Client: The target is nucleoside 2-deoxyribosyltransferase from Alphaproteobacteria.

Target sequence: MNSPTADGTAMAAARPLIYLAAPLFNPMERAFNLKLREALLPHADVYLPQLDGTLLVEALAKGIPYSIAAEHVFEADTSCIARCDALLIVLNGRTIDEGAAFELGVAWSLGKACVGYKDDARQLLAAGDNPMIARALKSVLENLGEAALWAQSLAVV

Starting minibinder: MSEKLSREERRRRRREERERIQVKAIYRVLLRMLEEKKKNGSLDEPYDEQIQAAWAWFLELAKKLKGNDDYQEYLNSMTKLYNEVMS

Co-folded model of the target and the binder:
């Protein structure tokens, strides 16, 4: 059914594209996101907003007006979600990032494969977990090795 | 050897894809602003300043695609519209 090379006859080397939806508020989160991306890269292209998109705070620091920067961030990120083959959401932390949750909703509504990543001790199905997030996910990866194997599975299909 | 070349090709394709996404995004924002100004005729001065900021940002982002046919098409079409509306 899935044929990652079938639609790329003119793009024979086409790789699956993973949208990495993750919190990016502090340096530890940003560093982890880069590490997760590195685990995926052998098997897939990765769109990571902190690297490949425009961060709102950086646009504002350049003097770009808020309305323009916000609309640009929204347009760029949602366009990439529409083009991705899969979305991976980082669920680490006490609360799920609001932007990542929105991006998950967009990807899910478009029929994209949506998968979670969580390597802290908290359970997604505990009473505090949001069922709107949990039910949108096909699975939850628990370490970088599983993330690499998952990305590899997308390339094969 | 072949892994090395494939890695460089992957990096180039990803960079080009990111740059195209960025240029398309600001192009859409700027287009919407210019069409709004055109439709409504006279907007206040802060709106013109915002259009000018979006225009400057568009030029900055489009420059990263210099030497690519997509860049020329985006630049030509938007420059024409910008001059028409902001004249």
């Amino acid at each position: 059914m899935n044929s990652p090379t079938a639609d790329g006859t003119a793009m024979a080397a086409a790789r699956p594209l993973i949208y990495l939806a993750a919190p990016l508020f502090n340096p530890m989160e940003r560093a982890f996101n880069l590490k997760l991306r590195e685990a995926l890269l052998p098997h897939a292209d990765v769109y990571l907003p902190q690297l490949d998109g425009t961060l709102l705070v950086e646009a504002l620091a350049k003097g770009i007006p808020y309305s323009i920067a916000a609309e640009h961030v929204f347009e760029a990120d949602t366009s990439c979600i529409a083009r991705c083959d899969a979305l991976l959401i980082v669920l680490n932390g006490r609360t799920i990032d609001e932007g990542a949750a929105f991006e998950l909703g967009v990807a899910w509504s478009l029929g994209k494969a949506c998968v979670g990543y969580k390597d802290d001790a908290r359970q997604l199905l505990a009473a505090g977990d949001n069922p709107m997030i949990a039910r949108a996910l096909k699975s939850v990866l628990e370490n970088l090795g599983e993330a690499a194997l998952w990305a590899q599975s997308l390339a094969v299909v | 050897m072949s892994e090395k070349l494939s890695r460089e090709e992957r990096r180039r394709r990803r960079r080009e894809e990111r740059e195209r996404i960025q240029v398309k995004a600001i192009y859409r924002v700027l287009l919407r602003m210019l069409e709004e100004k055109k439709k409504n005729g006279s907007l206040d001065e802060p709106y013109d300043e915002q259009i000018q900021a979006a225009w400057a940002w568009f030029l900055e982002l489009a420059k990263k695609l210099k030497g690519n046919d997509d860049y020329q098409e985006y630049l030509n079409s938007m420059t024409k519209l910008y001059n028409e509306v902001m004249s």

All structures and binding outcomes here are computed, not measured.

In the first step, is the R10E, A54V variant predicted to bind better?

Consultant: No, predicted worse. Originally, binder R10 lies against target R15 despite their like charges, and A54 against target I68. An acid might suit that arginine, but the variant has no reliable pose, so the cause stays open.

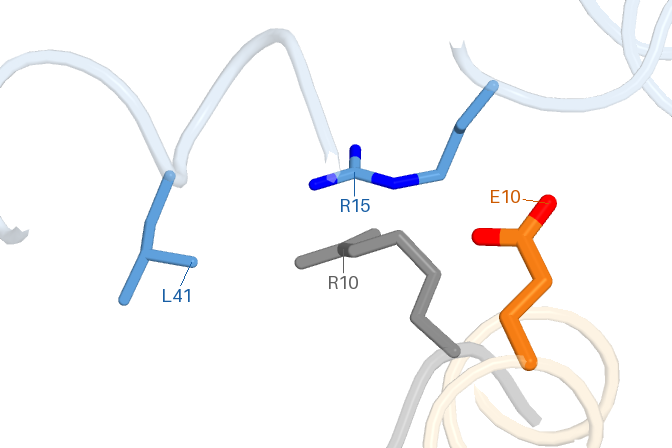
R10E near target R15 and L41, with the old side chain gray, the new one orange and target residues blue. Dashes in these pictures mark polar contacts in a single prediction; a bond that most other predictions lack is treated as absent in the text.

Client: Would you expect Q22R to loosen the hold?

Consultant: No, the predicted hold tightens greatly. On the binder's first helix, Q22 hydrogen-bonds to target H72 and the D52 backbone. R22 instead bonds to the backbone of target L51 and G53 while still engaging H72, and binder R18 gains contact with L51. Arginine's reach and multiple donors probably suit those backbone carbonyls. This becomes the incumbent.

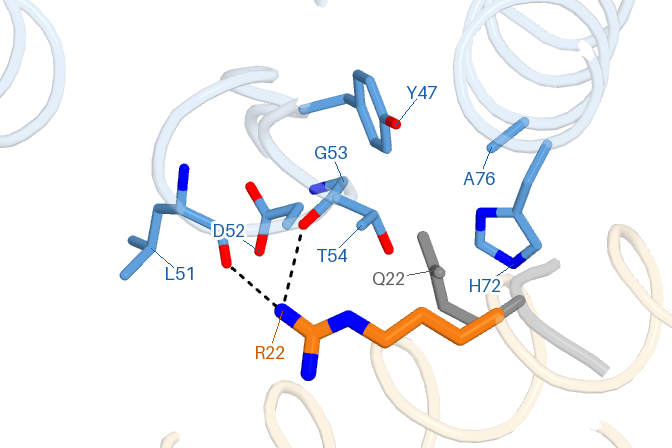
Q22R among target L51, D52, G53 and H72.

Client: How do R14Y, R18H, V29K and A54V affect binding strength?

Consultant: Predicted strength falls sharply. In the incumbent, R14 is near target R37, R18 forms a salt bridge with target D52, and V29 and A54 touch target E71 and I68. Losing that bridge could hurt, but no dependable pose emerges to show it.

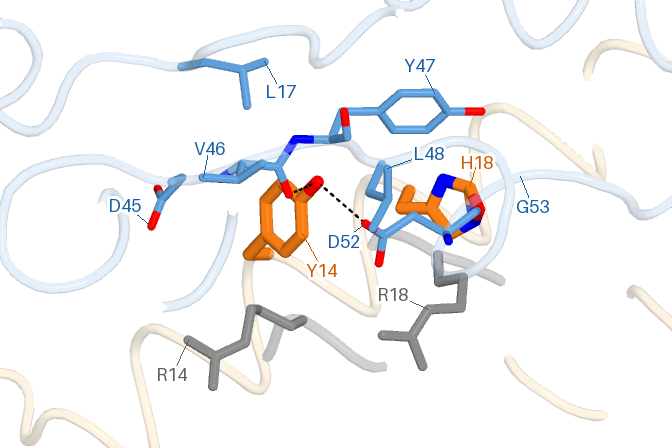
R14Y and R18H near target D45, Y47 and D52.

Client: Is S2D, R22W, A25K, A53V worth synthesizing for tighter binding?

Consultant: No, it is predicted to bind far worse, and its placement is uncertain. Tryptophan cannot reproduce R22's hydrogen-bonding array. Larger side chains may also crowd A25's site against target H72, E75 and A76, or A53's against target P65.

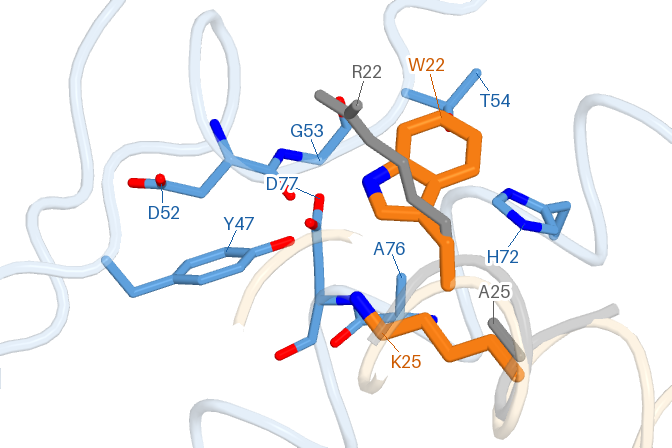
R22W and A25K overlaid on the earlier pose, near target G53, H72 and A76.

Client: After I21F, A25E, R28K and Q50K, does the binder attach better?

Consultant: No, much less well in the prediction, with no trustworthy pose. The incumbent's I21 nestles against target Y47 and C80, R28 pairs with target E75, and Q50 bonds to target S67. Phenylalanine may be too bulky, and E25 may repel target E75, though neither is tested alone.

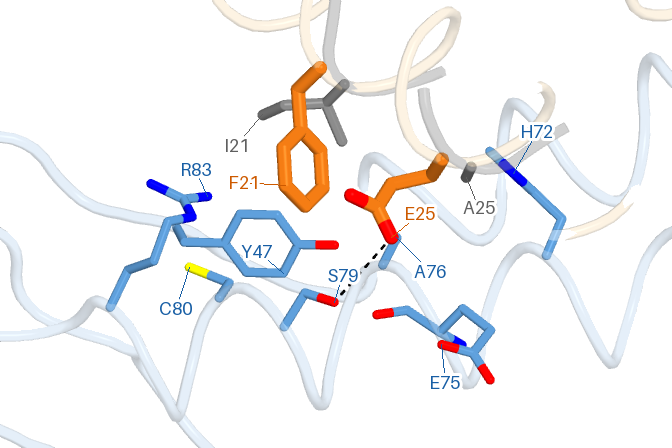
I21F and A25E near target Y47, E75 and C80.

Client: Compared with the incumbent, does E3D, I26N improve binding?

Consultant: No, predicted binding declines steeply. Loop position 3 makes no lasting contact either way. N26 touches target H72 as I26 does, while binder A53 loses target P65. Asparagine is more polar and less helix-friendly, which may matter, but the contacts hardly explain so large a drop.

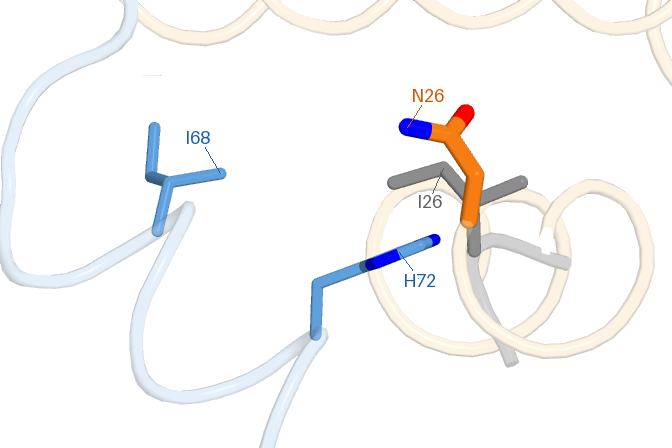
I26N beside target I68 and H72.

Client: Is R22K, I26M, E45P, Y74K predicted to be the better binder?

Consultant: No, predicted far worse. K22 touches target G53 but loses arginine's hydrogen bonds, suggesting that positive charge alone is insufficient. M26 keeps contact with target H72. Binder positions 45 and 74 stay off the interface, though they could affect folding. A new salt bridge from R14 to target D45 does not rescue the variant.

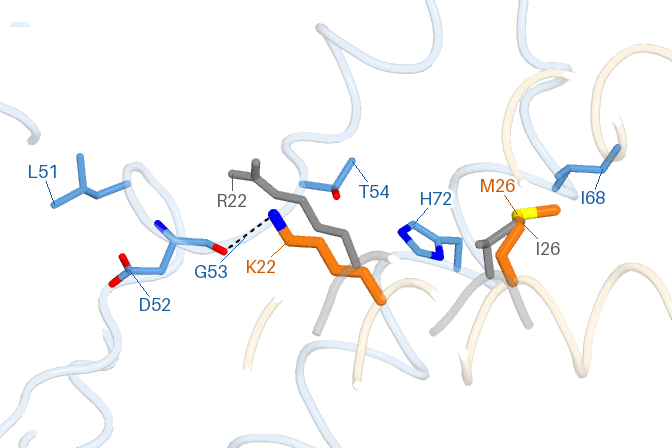
R22K and I26M near target L51, G53 and H72.

Client: Would you expect E17S, I21V, R22H and E60A to loosen the hold?

Consultant: Yes, the modelled hold loosens greatly. The salt bridges from E17 to target R83 and from E60 to target K62 vanish. V21 trades target Y47 and C80 for A76. H22 bonds to the target's D52 backbone instead of L51 and G53, much like the original glutamine. Several losses may add up.

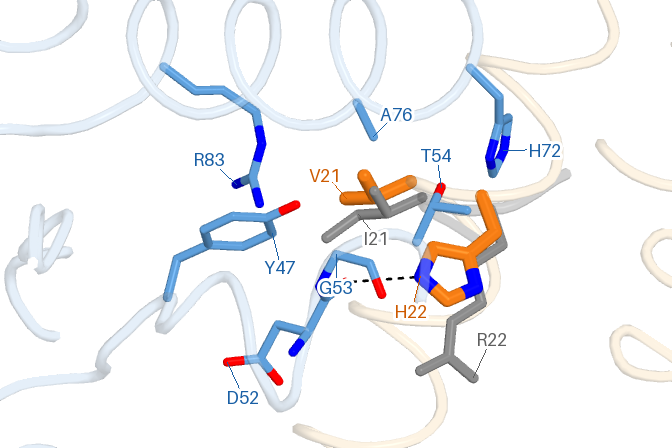
R22H and I21V near target D52, H72 and A76.

Client: What is the impact of S2A, R11E, I21T and I26M?

Consultant: Predicted binding strength increases, and all four carry forward. Position 11, previously unengaged, forms a salt bridge with target R37. T21 exchanges packing on target Y47 and C80 for a hydrogen bond to R83. M26 stays against target H72, adding a backbone hydrogen bond, and R22 gains target L55. Position 2 remains free. The new polar pairings plausibly help, but credit belongs to the set.

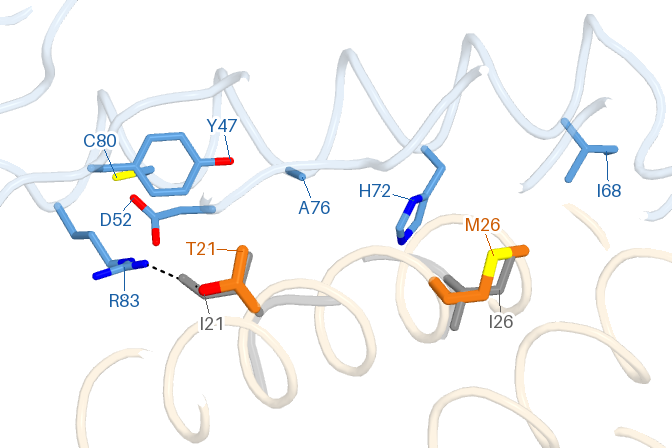
I21T and I26M near target Y47, H72 and R83.

Client: Is E17R, Q50R, A54Q, E60P worth making?

Consultant: No, predicted binding is far worse, with no convincing pose. The substitutions remove the acids paired with target R83 and K62 and enlarge the side chains beside target I68. Proline could also disrupt the binder's second helix.

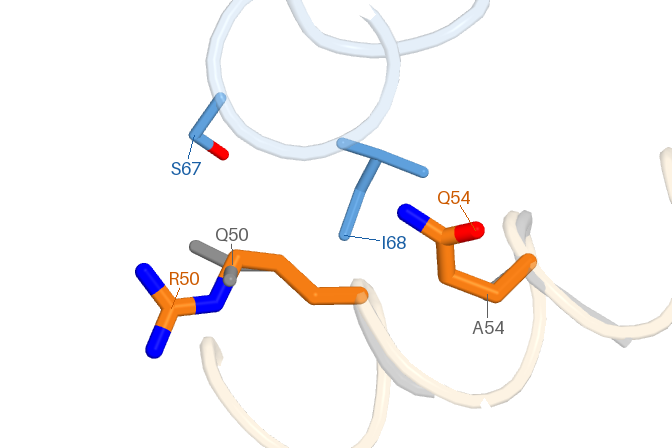
Q50R and A54Q overlaid on the earlier pose, beside target S67 and I68.

Client: Does the binder attach better after E17M and L61R?

Consultant: No, it is predicted to attach much less well. M17 loses the salt bridge to target R83, and R61 loses leucine's faint contact with target H72. Binder R22, A54 and W57 also shed contacts, so burying a charge at 61 may unsettle the surrounding packing.

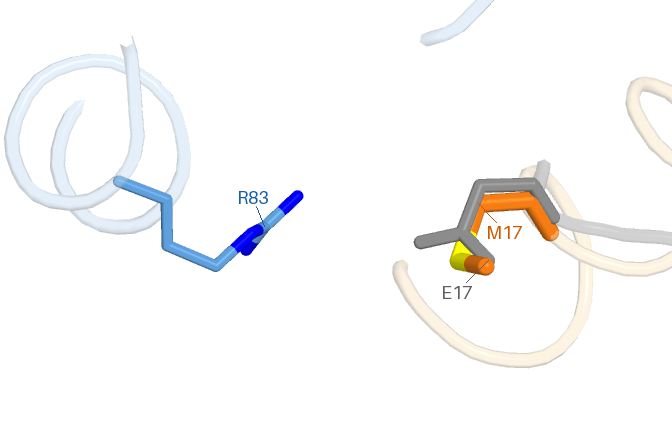
E17M beside target R83.

Client: Does Q50D, K63A improve on the incumbent?

Consultant: Yes, predicted binding improves, and this becomes the incumbent. On the second helix, Q50 only grazes target S67 and I68, whereas D50 rests against I68. Position 63 has no contact before or after, but nearby E60 now leans on target K62. Less positive charge near that lysine might help, though the two substitutions cannot be separated.

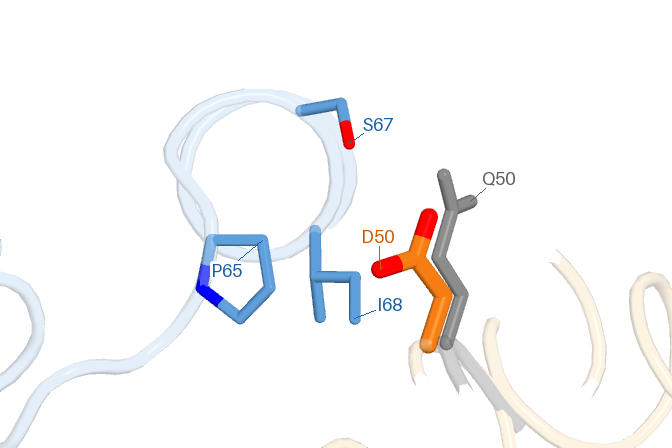
Q50D near target P65, S67 and I68.

Client: Is E3A predicted to bind better?

Consultant: No, predicted comparable, so the incumbent stays. Neither side chain at this loop position engages the target. Binder E60 loses its packing against target K62 at no evident cost.

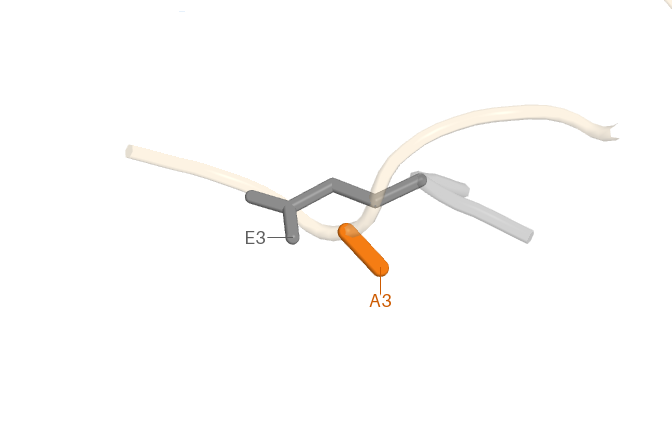
E3A, with no target residue close enough to draw.

Client: Would you expect E19D to loosen the hold?

Consultant: Yes, the predicted hold loosens. Neither acid has a stable target contact, but neighboring R18 loses target L51, even as R14 gains a salt bridge with target D52. Aspartate favors helices less than glutamate, so the effect may be indirect.

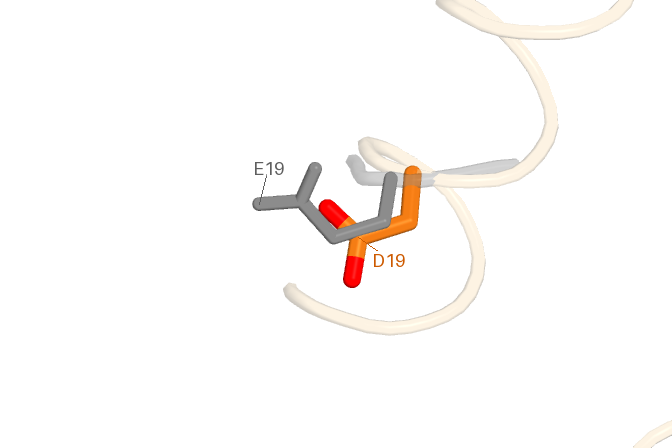
E19D, with no target residue in drawing range.

Client: How do M1S and W55F affect binding strength?

Consultant: Predicted strength is essentially unaffected, and neither is kept. Both positions stay clear of the target, and phenylalanine preserves an aromatic ring in the second helix.

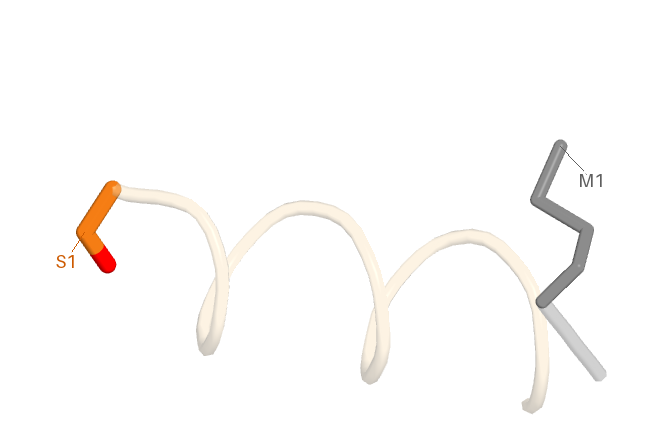
M1S, with the old binder overlaid on the new pose and no target residue near enough to draw.

Client: Is E17M, A62V worth synthesizing?

Consultant: No, it is predicted to bind worse. E17 by now only brushes target R83. M17 settles against target Y47 and D52, but R22 loses its hydrogen bond to the L51 backbone, perhaps the costlier change. Binder position 62 touches no target residue either way, though valine could disturb the fold.

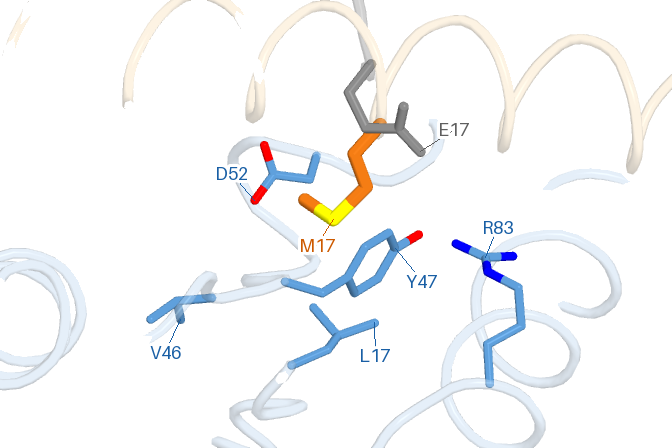
E17M near target Y47, D52 and R83.

Client: Which design is best overall?

Consultant: The one carrying S2A, R11E, I21T, Q22R, I26M, Q50D and K63A. It is predicted to bind far better than the start, with a confidently modelled interface.

Final sequence: MAEKLSREERERRRREERERTRVKAMYRVLLRMLEEKKKNGSLDEPYDEDIQAAWAWFLELAAKLKGNDDYQEYLNSMTKLYNEVMS

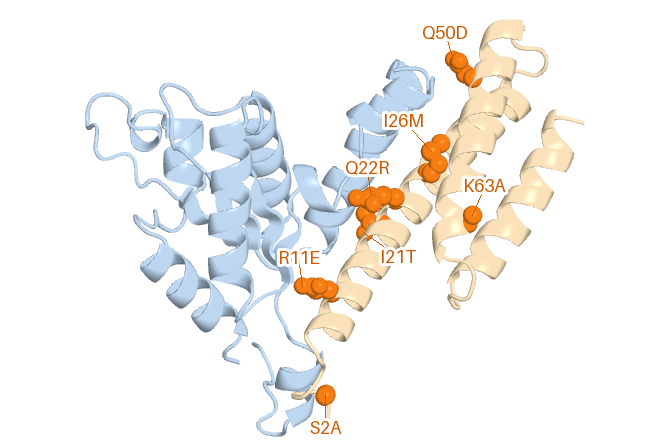
The final complex, with the target pale blue, the binder pale orange and changed side chains as orange spheres.

Client: What does this target want from a binder?

Consultant: The predictions most clearly favor arginine at binder position 22, bonding to the target's L51 and G53 backbone. Around it, they retain R18 for target D52, R28 and R32 for target E75 and E71, a small hydroxyl at 21 for target R83, and an acid at 60 for target K62.

Packing comes from small A25 and nonpolar M26 against target H72, V29 against E71 and E75, and A53 against P65. Binder M33, D50, A54 and the large aromatic W57 gather around target I68, although W57 is never varied.

The predictions disfavor aspartate at 19. They also argue against replacing R22 or E17, enlarging 25, 53 or 54, and introducing asparagine at 26, arginine at 61 or proline within helices, although those warnings rest on combined substitutions.